# Side-chain replacements in a minibinder against a Streptomyces anti-sigma factor antagonist

The binder covers a surface of the Streptomyces anti-sigma factor antagonist formed by two helices and their neighbouring loops. The centre is largely nonpolar, with acidic loops on one side and a cluster of arginines on another. The 93-residue binder lays its first two helices across this surface. All structures and effects described here come from computational prediction, and none has been measured.

Target sequence: MGPPNLVPPANRYARTYRIDAFTVVELRGELDIDTARFVAPHLDLVSGGPPPLRVVVDLCPLEFVDCYGLSLLCRARRRVQVRGGELRTVCDRPSTLRLLRLTGLAEAFHPVPNLARAMGG

Starting binder sequence: MSFIERYAEIVYKPFFDEIRETIEEKFESGKSVDEVIDEFSDLGGLFTEQLKRLAKRMEKSGLPEKFDPDFEELAERIKDIFVEALRELAERR

Backbone model:
């Protein structure tokens, strides 16, 4: 039996899967204090589980994120970096990109418009 | 303090803690505390938008009883807490 306890079940707000050397966390719907409990296990996996040397967080299906949700993303990024990994971000939603800019996080997350750009360059 | 005010403080405090390094880098680049505070001058509008969206969700869930805050005033209070934290960081440099 493989490591089934390394991938949390997909839900309405998050799913995690692998493509090549990347672990992708796809977020959808809302990420805020009410929904965080559905997302946090997925972010904890990539920051605390087996060495995820390359992580992509796909924010394109995410319709809303507040500062609580941003703090979860920042924490995940920090944990991945401490383990020598890299967290890349995909986002093409103007409202989310504006939020990242106004909170000073655009340079840290350096979002690219689609998953292909995040995985290849 | 109302329910939404407590909620806003709980939500935004962890966020402020997480961006501290970004703010410290701005000070290390030579910006004054007033210059950094001015860079975040649009946060009041952003927080107003986020608080209004939260209130709509809470009304649909039926959690609080009657709820009708002055969102712009709440957002400015949260911004003031953030500005206070920036000044404390500047004093410790």
């Amino acid at each position: 039996m493989g490591p089934p306890n390394l991938v949390p079940p997909a839900n309405r707000y998050a799913r995690t899967y692998r493509i090549d050397a990347f672990t992708v966390v796809e977020l959808r719907g809302e990420l805020d204090i009410d929904t965080a409990r559905f997302v946090a296990p997925h972010l904890d996996l990539v920051s605390g589980g087996p060495p995820p040397l390359r992580v992509v967080v796909d924010l394109c299906p995410l319709e809303f994120v507040d500062c609580y949700g941003l703090s979860l993303l920042c924490r995940a990024r920090r944990r991945v970096q401490v383990r020598g990994g890299e967290l890349r971000t995909v986002c093409d939603r103007p409202s989310t990109l504006r939020l990242l800019r106004l909170t000073g996080l655009a340079e840290a997350f350096h979002p690219v418009p689609n998953l292909a750009r995040a995985m290849g360059g | 303090m109302s329910f939404i005010e407590r909620y806003a403080e709980i939500v935004y405090k962890p966020f402020f803690d997480e961006i501290r390094e970004t703010i410290e880098e701005k000070f290390e680049s030579g910006k004054s505390v007033d210059e950094v505070i001015d860079e975040f001058s649009d946060l009041g509008g952003l927080f107003t938008e986020q608080l209004k969206r939260l209130a709509k969700r809470m009304e649909k869930s039926g959690l609080p009883e009657k709820f009708d805050p002055d969102f712009e005033e709440l957002a400015e209070r949260i911004k003031d807490i953030f500005v206070e934290a920036l000044r404390e960081l500047a004093e410790r440099r």

Every replacement is made in the binder. Each design is compared with the parent sequence, the best one up to that point, and its replacements are carried forward only where stated.

## P14V/Q50H

Pro14 in helix 1 grazes target Ser71, and Gln50 in helix 2 rests against target Asp66. Replacing them with valine and histidine is predicted to impair binding. The binder cannot be placed reliably, and the two effects cannot be separated.

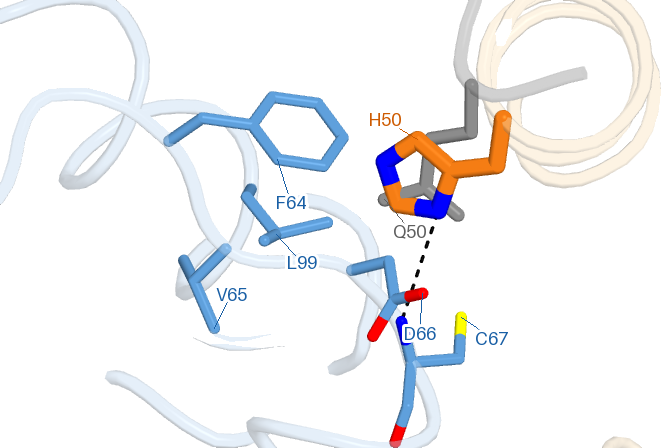
Q50H, with the old side chain in gray, the new one in orange and target residues, including Asp66 and Cys67, in blue. Only one of the repeated predictions is pictured each time, with dashes for its possible hydrogen bonds; some don't hold up in repeat predictions, and the text doesn't count them.

## Q50F

Phenylalanine replaces Gln50 beside target Asp66. This design is predicted to bind much more weakly, with no dependable arrangement of the complex. A rigid nonpolar ring probably suits this acidic loop less well than a flexible amide.

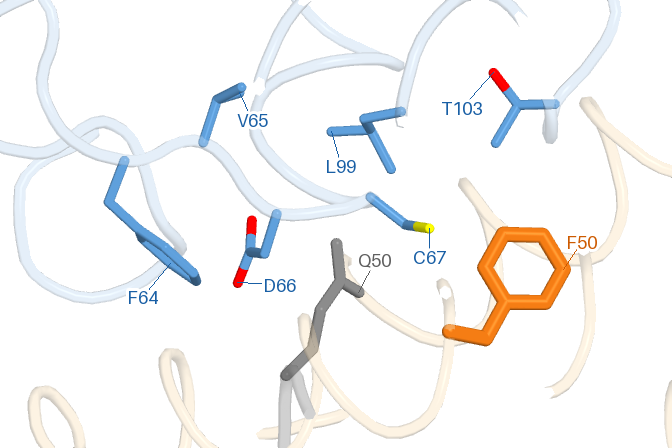
Q50F laid onto the parent pose, near target Phe64, Asp66 and Leu99.

## E18F

Glu18, here changed to phenylalanine, touches target Ser71 and Cys74 and forms salt bridges with Arg75 and Arg78. The replacement is predicted to destabilize the complex. Its new contacts are uncertain, but a ring cannot supply the negative charge that these arginines presumably favor.

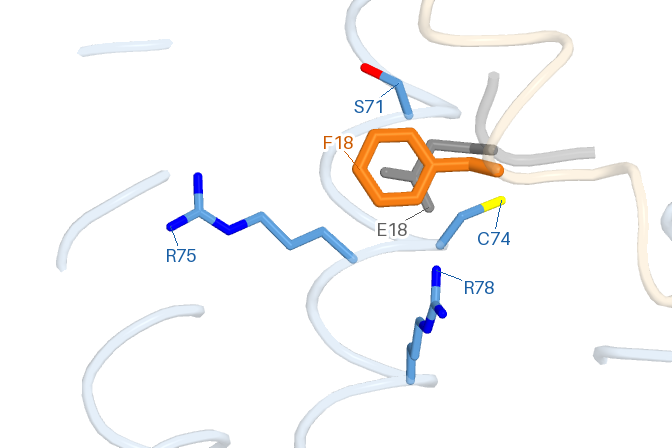
E18F beside target Ser71, Cys74, Arg75 and Arg78.

## R53W

Tryptophan takes the place of Arg53, which pairs with target Glu30 and lies against Phe64. The change is predicted to be tolerated, without gain. Trp53 touches both of those residues, so its broad ring may compensate for the lost salt bridge.

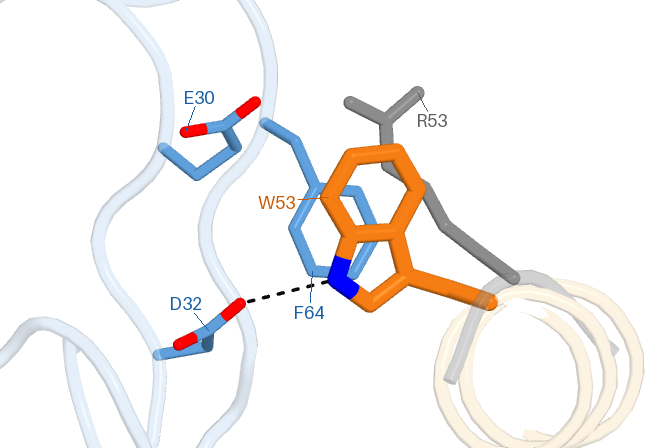
R53W with target Glu30, Asp32 and Phe64.

## Q50V/R53N

Valine replaces Gln50, next to target Asp66, and asparagine replaces Arg53, next to target Glu30 and Phe64. Together they are predicted to be highly damaging. No reliable binding mode emerges; the shorter side chains may fail to reach the target loops.

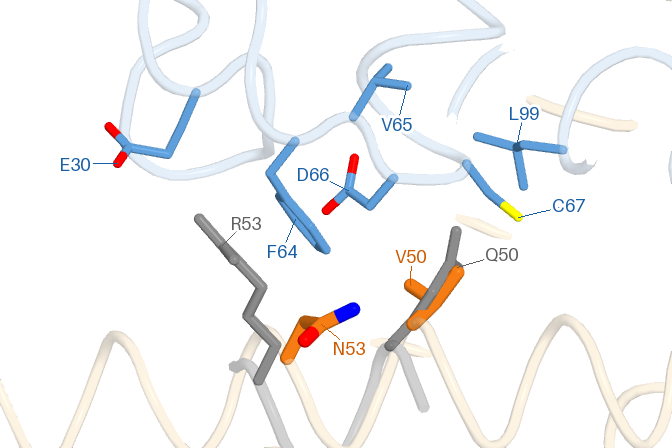
Q50V/R53N near target Glu30, Phe64 and Asp66.

## E18Q/D42R/R53H

This design alters three charged residues: Glu18 at target Arg75 and Arg78, Asp42 at target Leu102, and Arg53 at target Glu30 and Phe64. It is predicted to bind more weakly.

Gln18 still touches target Ser71 and Cys74 but forms no salt bridges, and Arg42 has no lasting partner. His53 stays against target Phe64 and hydrogen-bonds to Asp32. Binder Leu43 gains contact with target Leu102, while binder Tyr7 and Phe40 lose target Ile33 and Thr103, respectively. Lost charge pairing is one plausible cause.

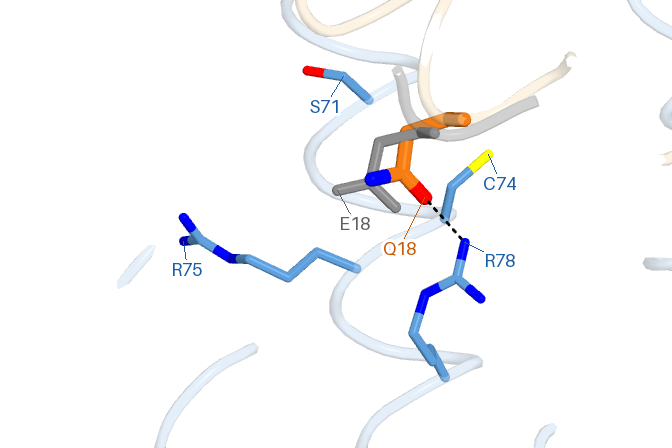
E18Q facing target Ser71, Cys74, Arg75 and Arg78.

## L46R/R53P

Leu46, which meets target Leu99, becomes arginine, and Arg53, the partner of target Glu30, becomes proline. The pair is predicted to destabilize the complex severely, leaving its geometry unresolved. A charge among nonpolar residues, a proline within helix 2, or both could be responsible.

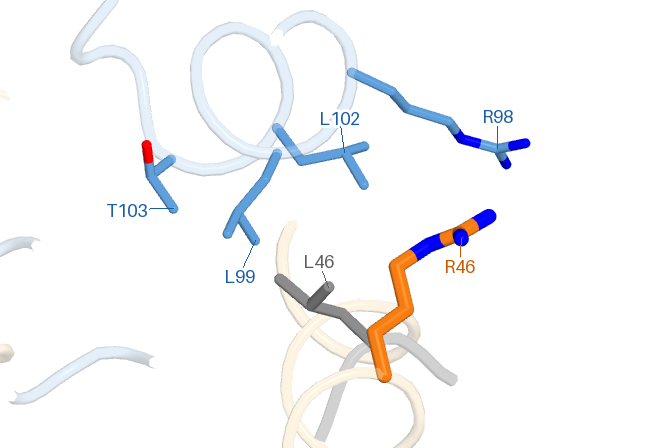
L46R near target Arg98, Leu99 and Leu102.

## L43S/Q50M

Serine replaces Leu43, in marginal contact with target Leu102, and methionine replaces Gln50 at target Asp66. Much weaker binding is predicted, and the binder's position is uncertain. Losing either the nonpolar bulk at 43 or the amide at 50 may contribute.

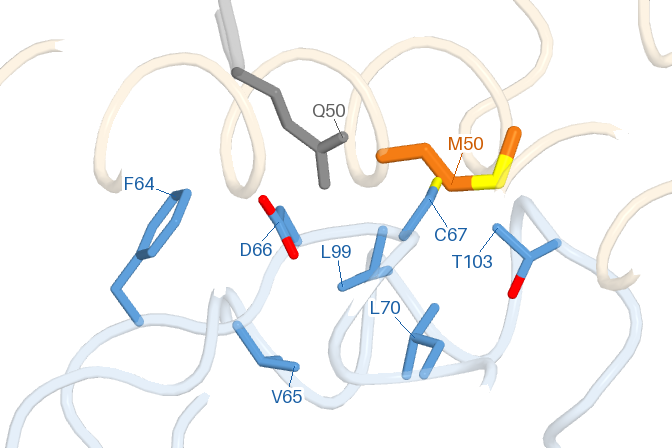
Q50M superimposed on the parent pose, near target Asp66, Cys67 and Leu70.

## L46F

Leu46, against target Leu99, is enlarged to phenylalanine. Binding is predicted to be essentially unchanged, and the parent sequence stays. Phe46 keeps that contact and also reaches target Cys67, suggesting that the site has room for a larger nonpolar group but gains little from it.

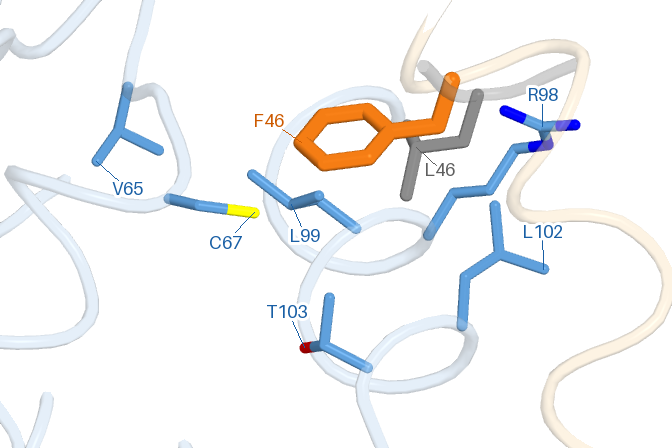
L46F among target Cys67, Leu99 and Leu102.

## Y7E/V11T/F47Y

Three residues become more polar: Tyr7, which touches target Ile33; Val11, which sits among target Ile33, Cys67 and Tyr68; and Phe47, which brushes target Cys67. The combination is predicted to impair binding greatly. No trustworthy contacts can be assigned, but burying polar groups on this nonpolar patch is probably costly.

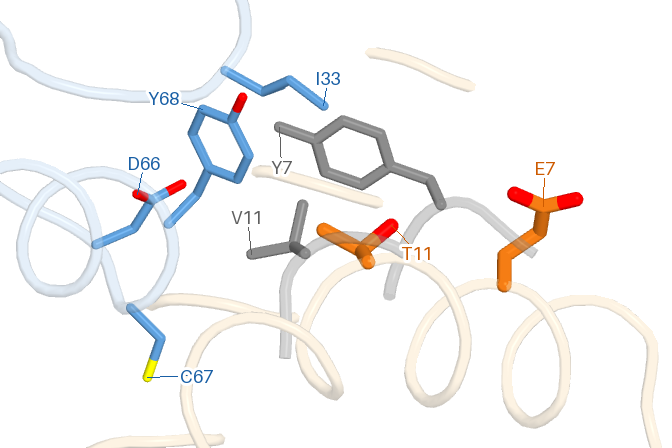
V11T and Y7E beside target Ile33, Cys67 and Tyr68.

## F15Q

Glutamine replaces Phe15, whose ring contacts target Cys67, Leu70 and Thr103. This single replacement is predicted to be very damaging. The binder no longer adopts a well-defined position, consistent with the ring serving as a central hydrophobic anchor.

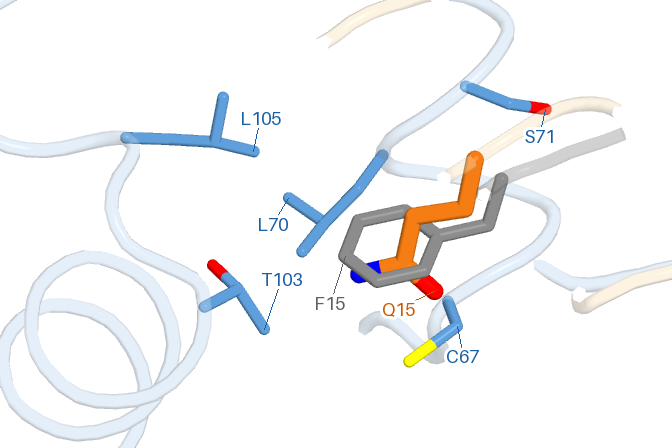
F15Q with target Cys67, Leu70 and Thr103.

## F15L/F47Y

Leucine replaces Phe15 at that same site, and tyrosine replaces Phe47 at the edge of target Cys67. The design is predicted to bind more weakly, in an uncertain orientation. Leucine may fill the site incompletely, although the added hydroxyl at 47 could also be responsible.

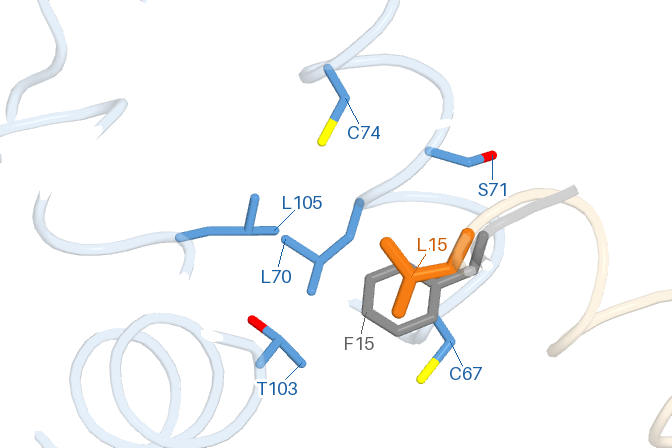
F15L near target Cys67, Leu70, Thr103 and Leu105.

## F40L/Q50K

Phe40, against target Thr103, becomes leucine, and Gln50, against target Asp66, becomes lysine. These replacements are predicted to destabilize the complex strongly, and no clear interface results. A positive charge near the acidic loop appears insufficient to offset the loss of the amide, the ring or both.

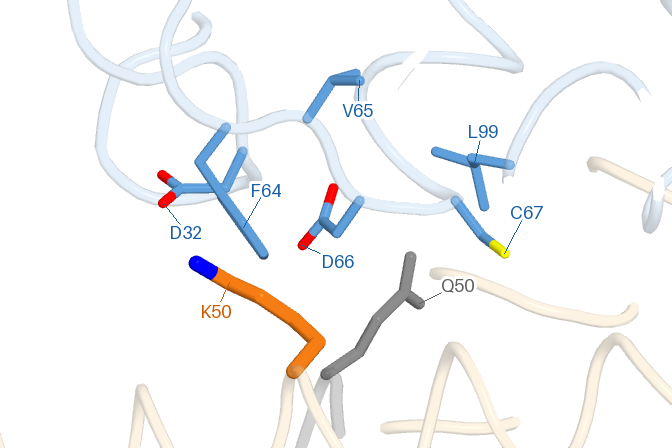
Q50K overlaid on the parent pose, near target Asp32, Phe64 and Asp66.

## V11I

Isoleucine adds one carbon to Val11, which lies among target Ile33, Cys67 and Tyr68. The design is predicted to bind much more tightly and becomes the parent sequence.

Ile11 touches target Cys67 and Tyr68, though not Ile33 in this model, and binder Pro14 now meets Tyr68 too. The larger side chain may seat helix 1 more snugly, but the contacts only partly explain so large a gain.

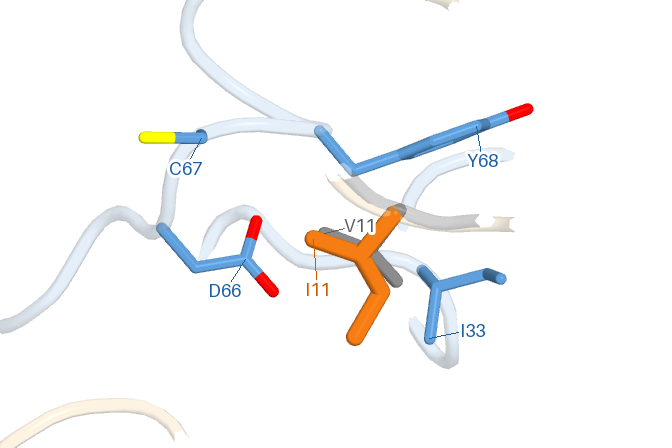
V11I among target Ile33, Cys67 and Tyr68.

## L46I/R57K/I81Q

In the new parent sequence, Leu46 touches target Leu99 and Leu102, Arg57 pairs with target Asp32 and Asp34, and Ile81 in helix 3 has no persistent target contact. Changing them to isoleucine, lysine and glutamine is predicted to improve binding, and all three are carried forward.

Their contacts are unchanged, while binder Arg53 gains a salt bridge to target Asp32. That pairing may help, but no single replacement can be credited.

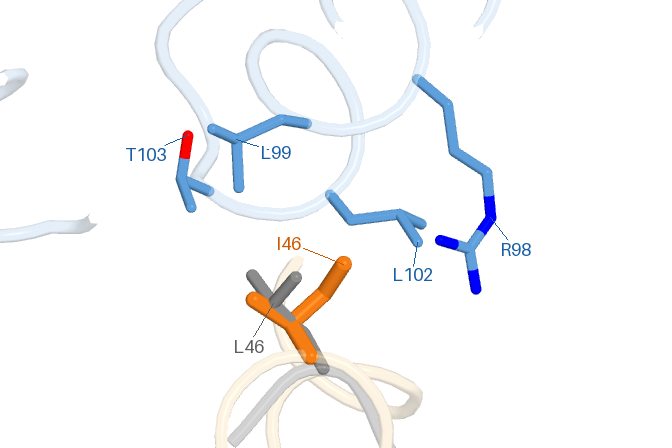
L46I beside target Leu99, Leu102 and Thr103.

## E18D/Q81R

Aspartate shortens Glu18, which touches target Ser71 and Arg75 and pairs with Arg78, while arginine replaces Gln81 outside the interface. The result is predicted to impair binding.

Asp18 hydrogen-bonds to target Ser71 and pairs with both arginines, but binder Pro14 and Leu43 lose target Tyr68 and Thr103, respectively. The added polar contacts may come at the expense of packing elsewhere.

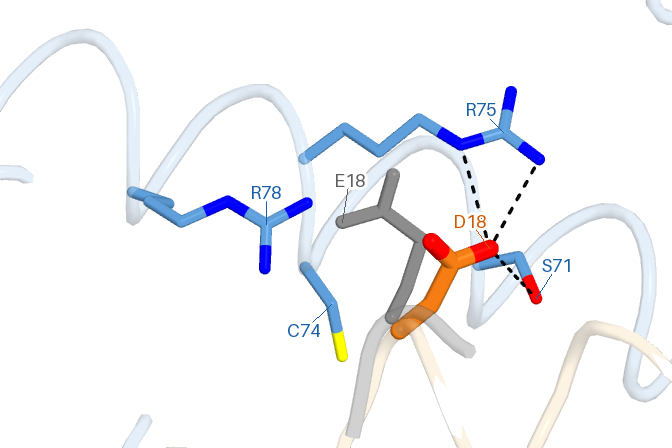
E18D facing target Ser71, Arg75 and Arg78.

## Q50N

Gln50 now lies against target Asp66 and hydrogen-bonds to the backbone of Cys67. Shortening it to asparagine is predicted to be severely damaging.

Asn50 keeps both interactions, while binder Glu49 loses its salt bridge to target Arg98. The local contacts do not explain the result; perhaps helix 2 must shift for the shorter amide to reach.

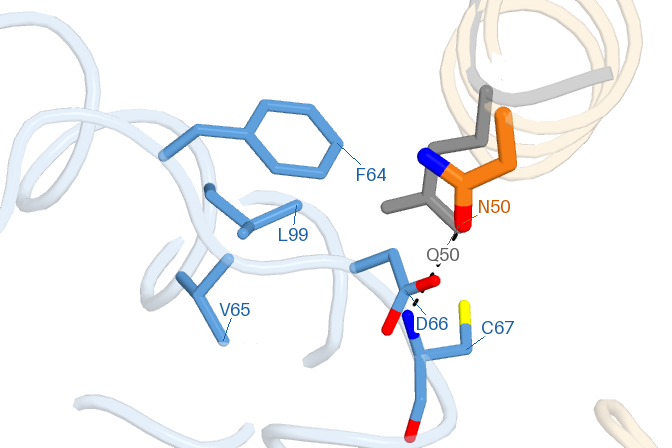
Q50N next to target Asp66 and Cys67.

## T22V/D42I/Q50F

Nonpolar residues replace Thr22 at target Leu105, Asp42 at target Leu102, and Gln50 at target Asp66 and Cys67. This design is predicted to bind far more weakly.

Val22 adds target Ala108, Ile42 keeps target Leu102, and Phe50 spreads over target Phe64, Asp66, Cys67 and Leu99 without the backbone hydrogen bond. Binder Ile10, Phe15 and Glu49 lose target Ile33, Thr103 and Arg98, respectively. Given its earlier effect alone, Q50F is the likeliest cause.

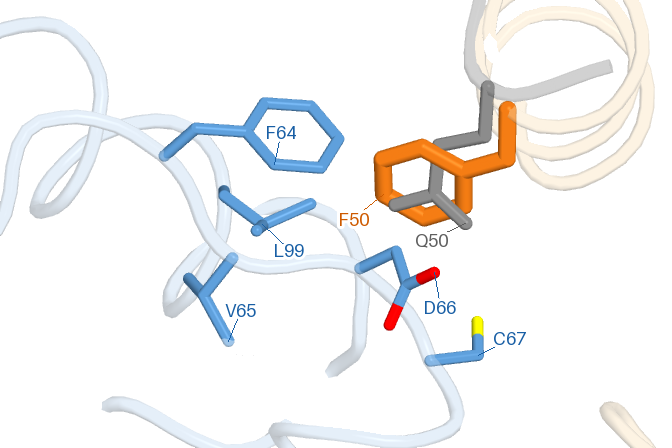
Q50F among target Phe64, Asp66, Cys67 and Leu99.

## Y7K/D42H

Lysine replaces Tyr7, which has no stable target contact in this parent sequence, and histidine replaces Asp42 at target Leu102. The pair is predicted to be advantageous and is retained.

Lys7 also lacks a steady partner and His42 still touches target Leu102, so the contacts leave the gain unexplained. Removing a negative charge beside a leucine is one possibility.

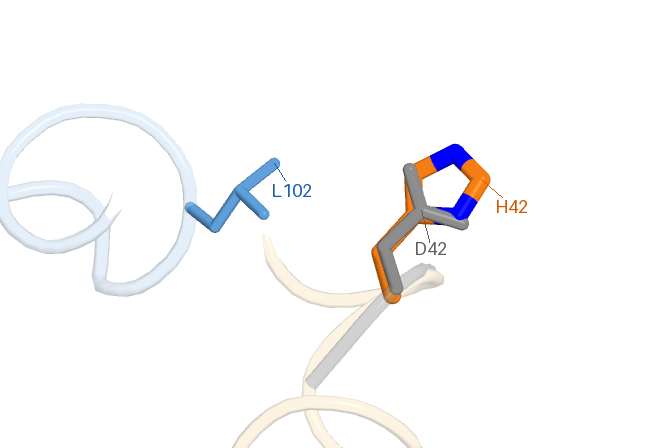
D42H beside target Leu102.

## The final design and what the target favors

The best design overall carries Y7K/V11I/D42H/L46I/R57K/I81Q. It is predicted to bind much more tightly than the starting binder, through a confidently modelled interface.

Final binder sequence: MSFIERKAEIIYKPFFDEIRETIEEKFESGKSVDEVIDEFSHLGGIFTEQLKRLAKKMEKSGLPEKFDPDFEELAERIKDQFVEALRELAERR

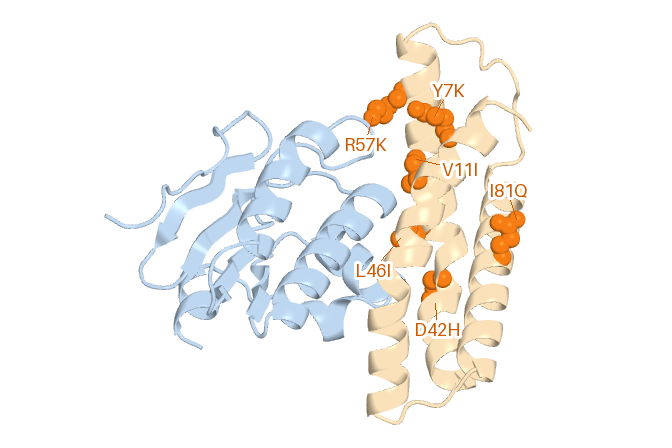
The whole final complex, with the target in pale blue, the binder in pale orange and side chains that differ from the start as orange spheres.

The predictions favor a closely fitted nonpolar centre. On helix 1, this means isoleucine at 11 against target Ile33, Cys67 and Tyr68, and phenylalanine at 15 against target Cys67, Leu70 and Thr103. On helix 2, position 46 accepts leucine, isoleucine or phenylalanine against target Leu99. Position 50 favors glutamine, whose length and amide appear suited to the backbone of target Cys67; every design that replaces it is predicted to bind more weakly.

Around the rim, the models favor complementary charges: glutamate at 18 toward target Arg75 and Arg78, and basic residues at 53 and 57 toward target Asp32 and Asp34, although 53 also tolerates tryptophan. They disfavor polar replacements in the nonpolar centre and loss of the glutamate at 18, and extra contacts bring no predicted benefit in designs that give up existing ones elsewhere in exchange for altering positions 18 or 50.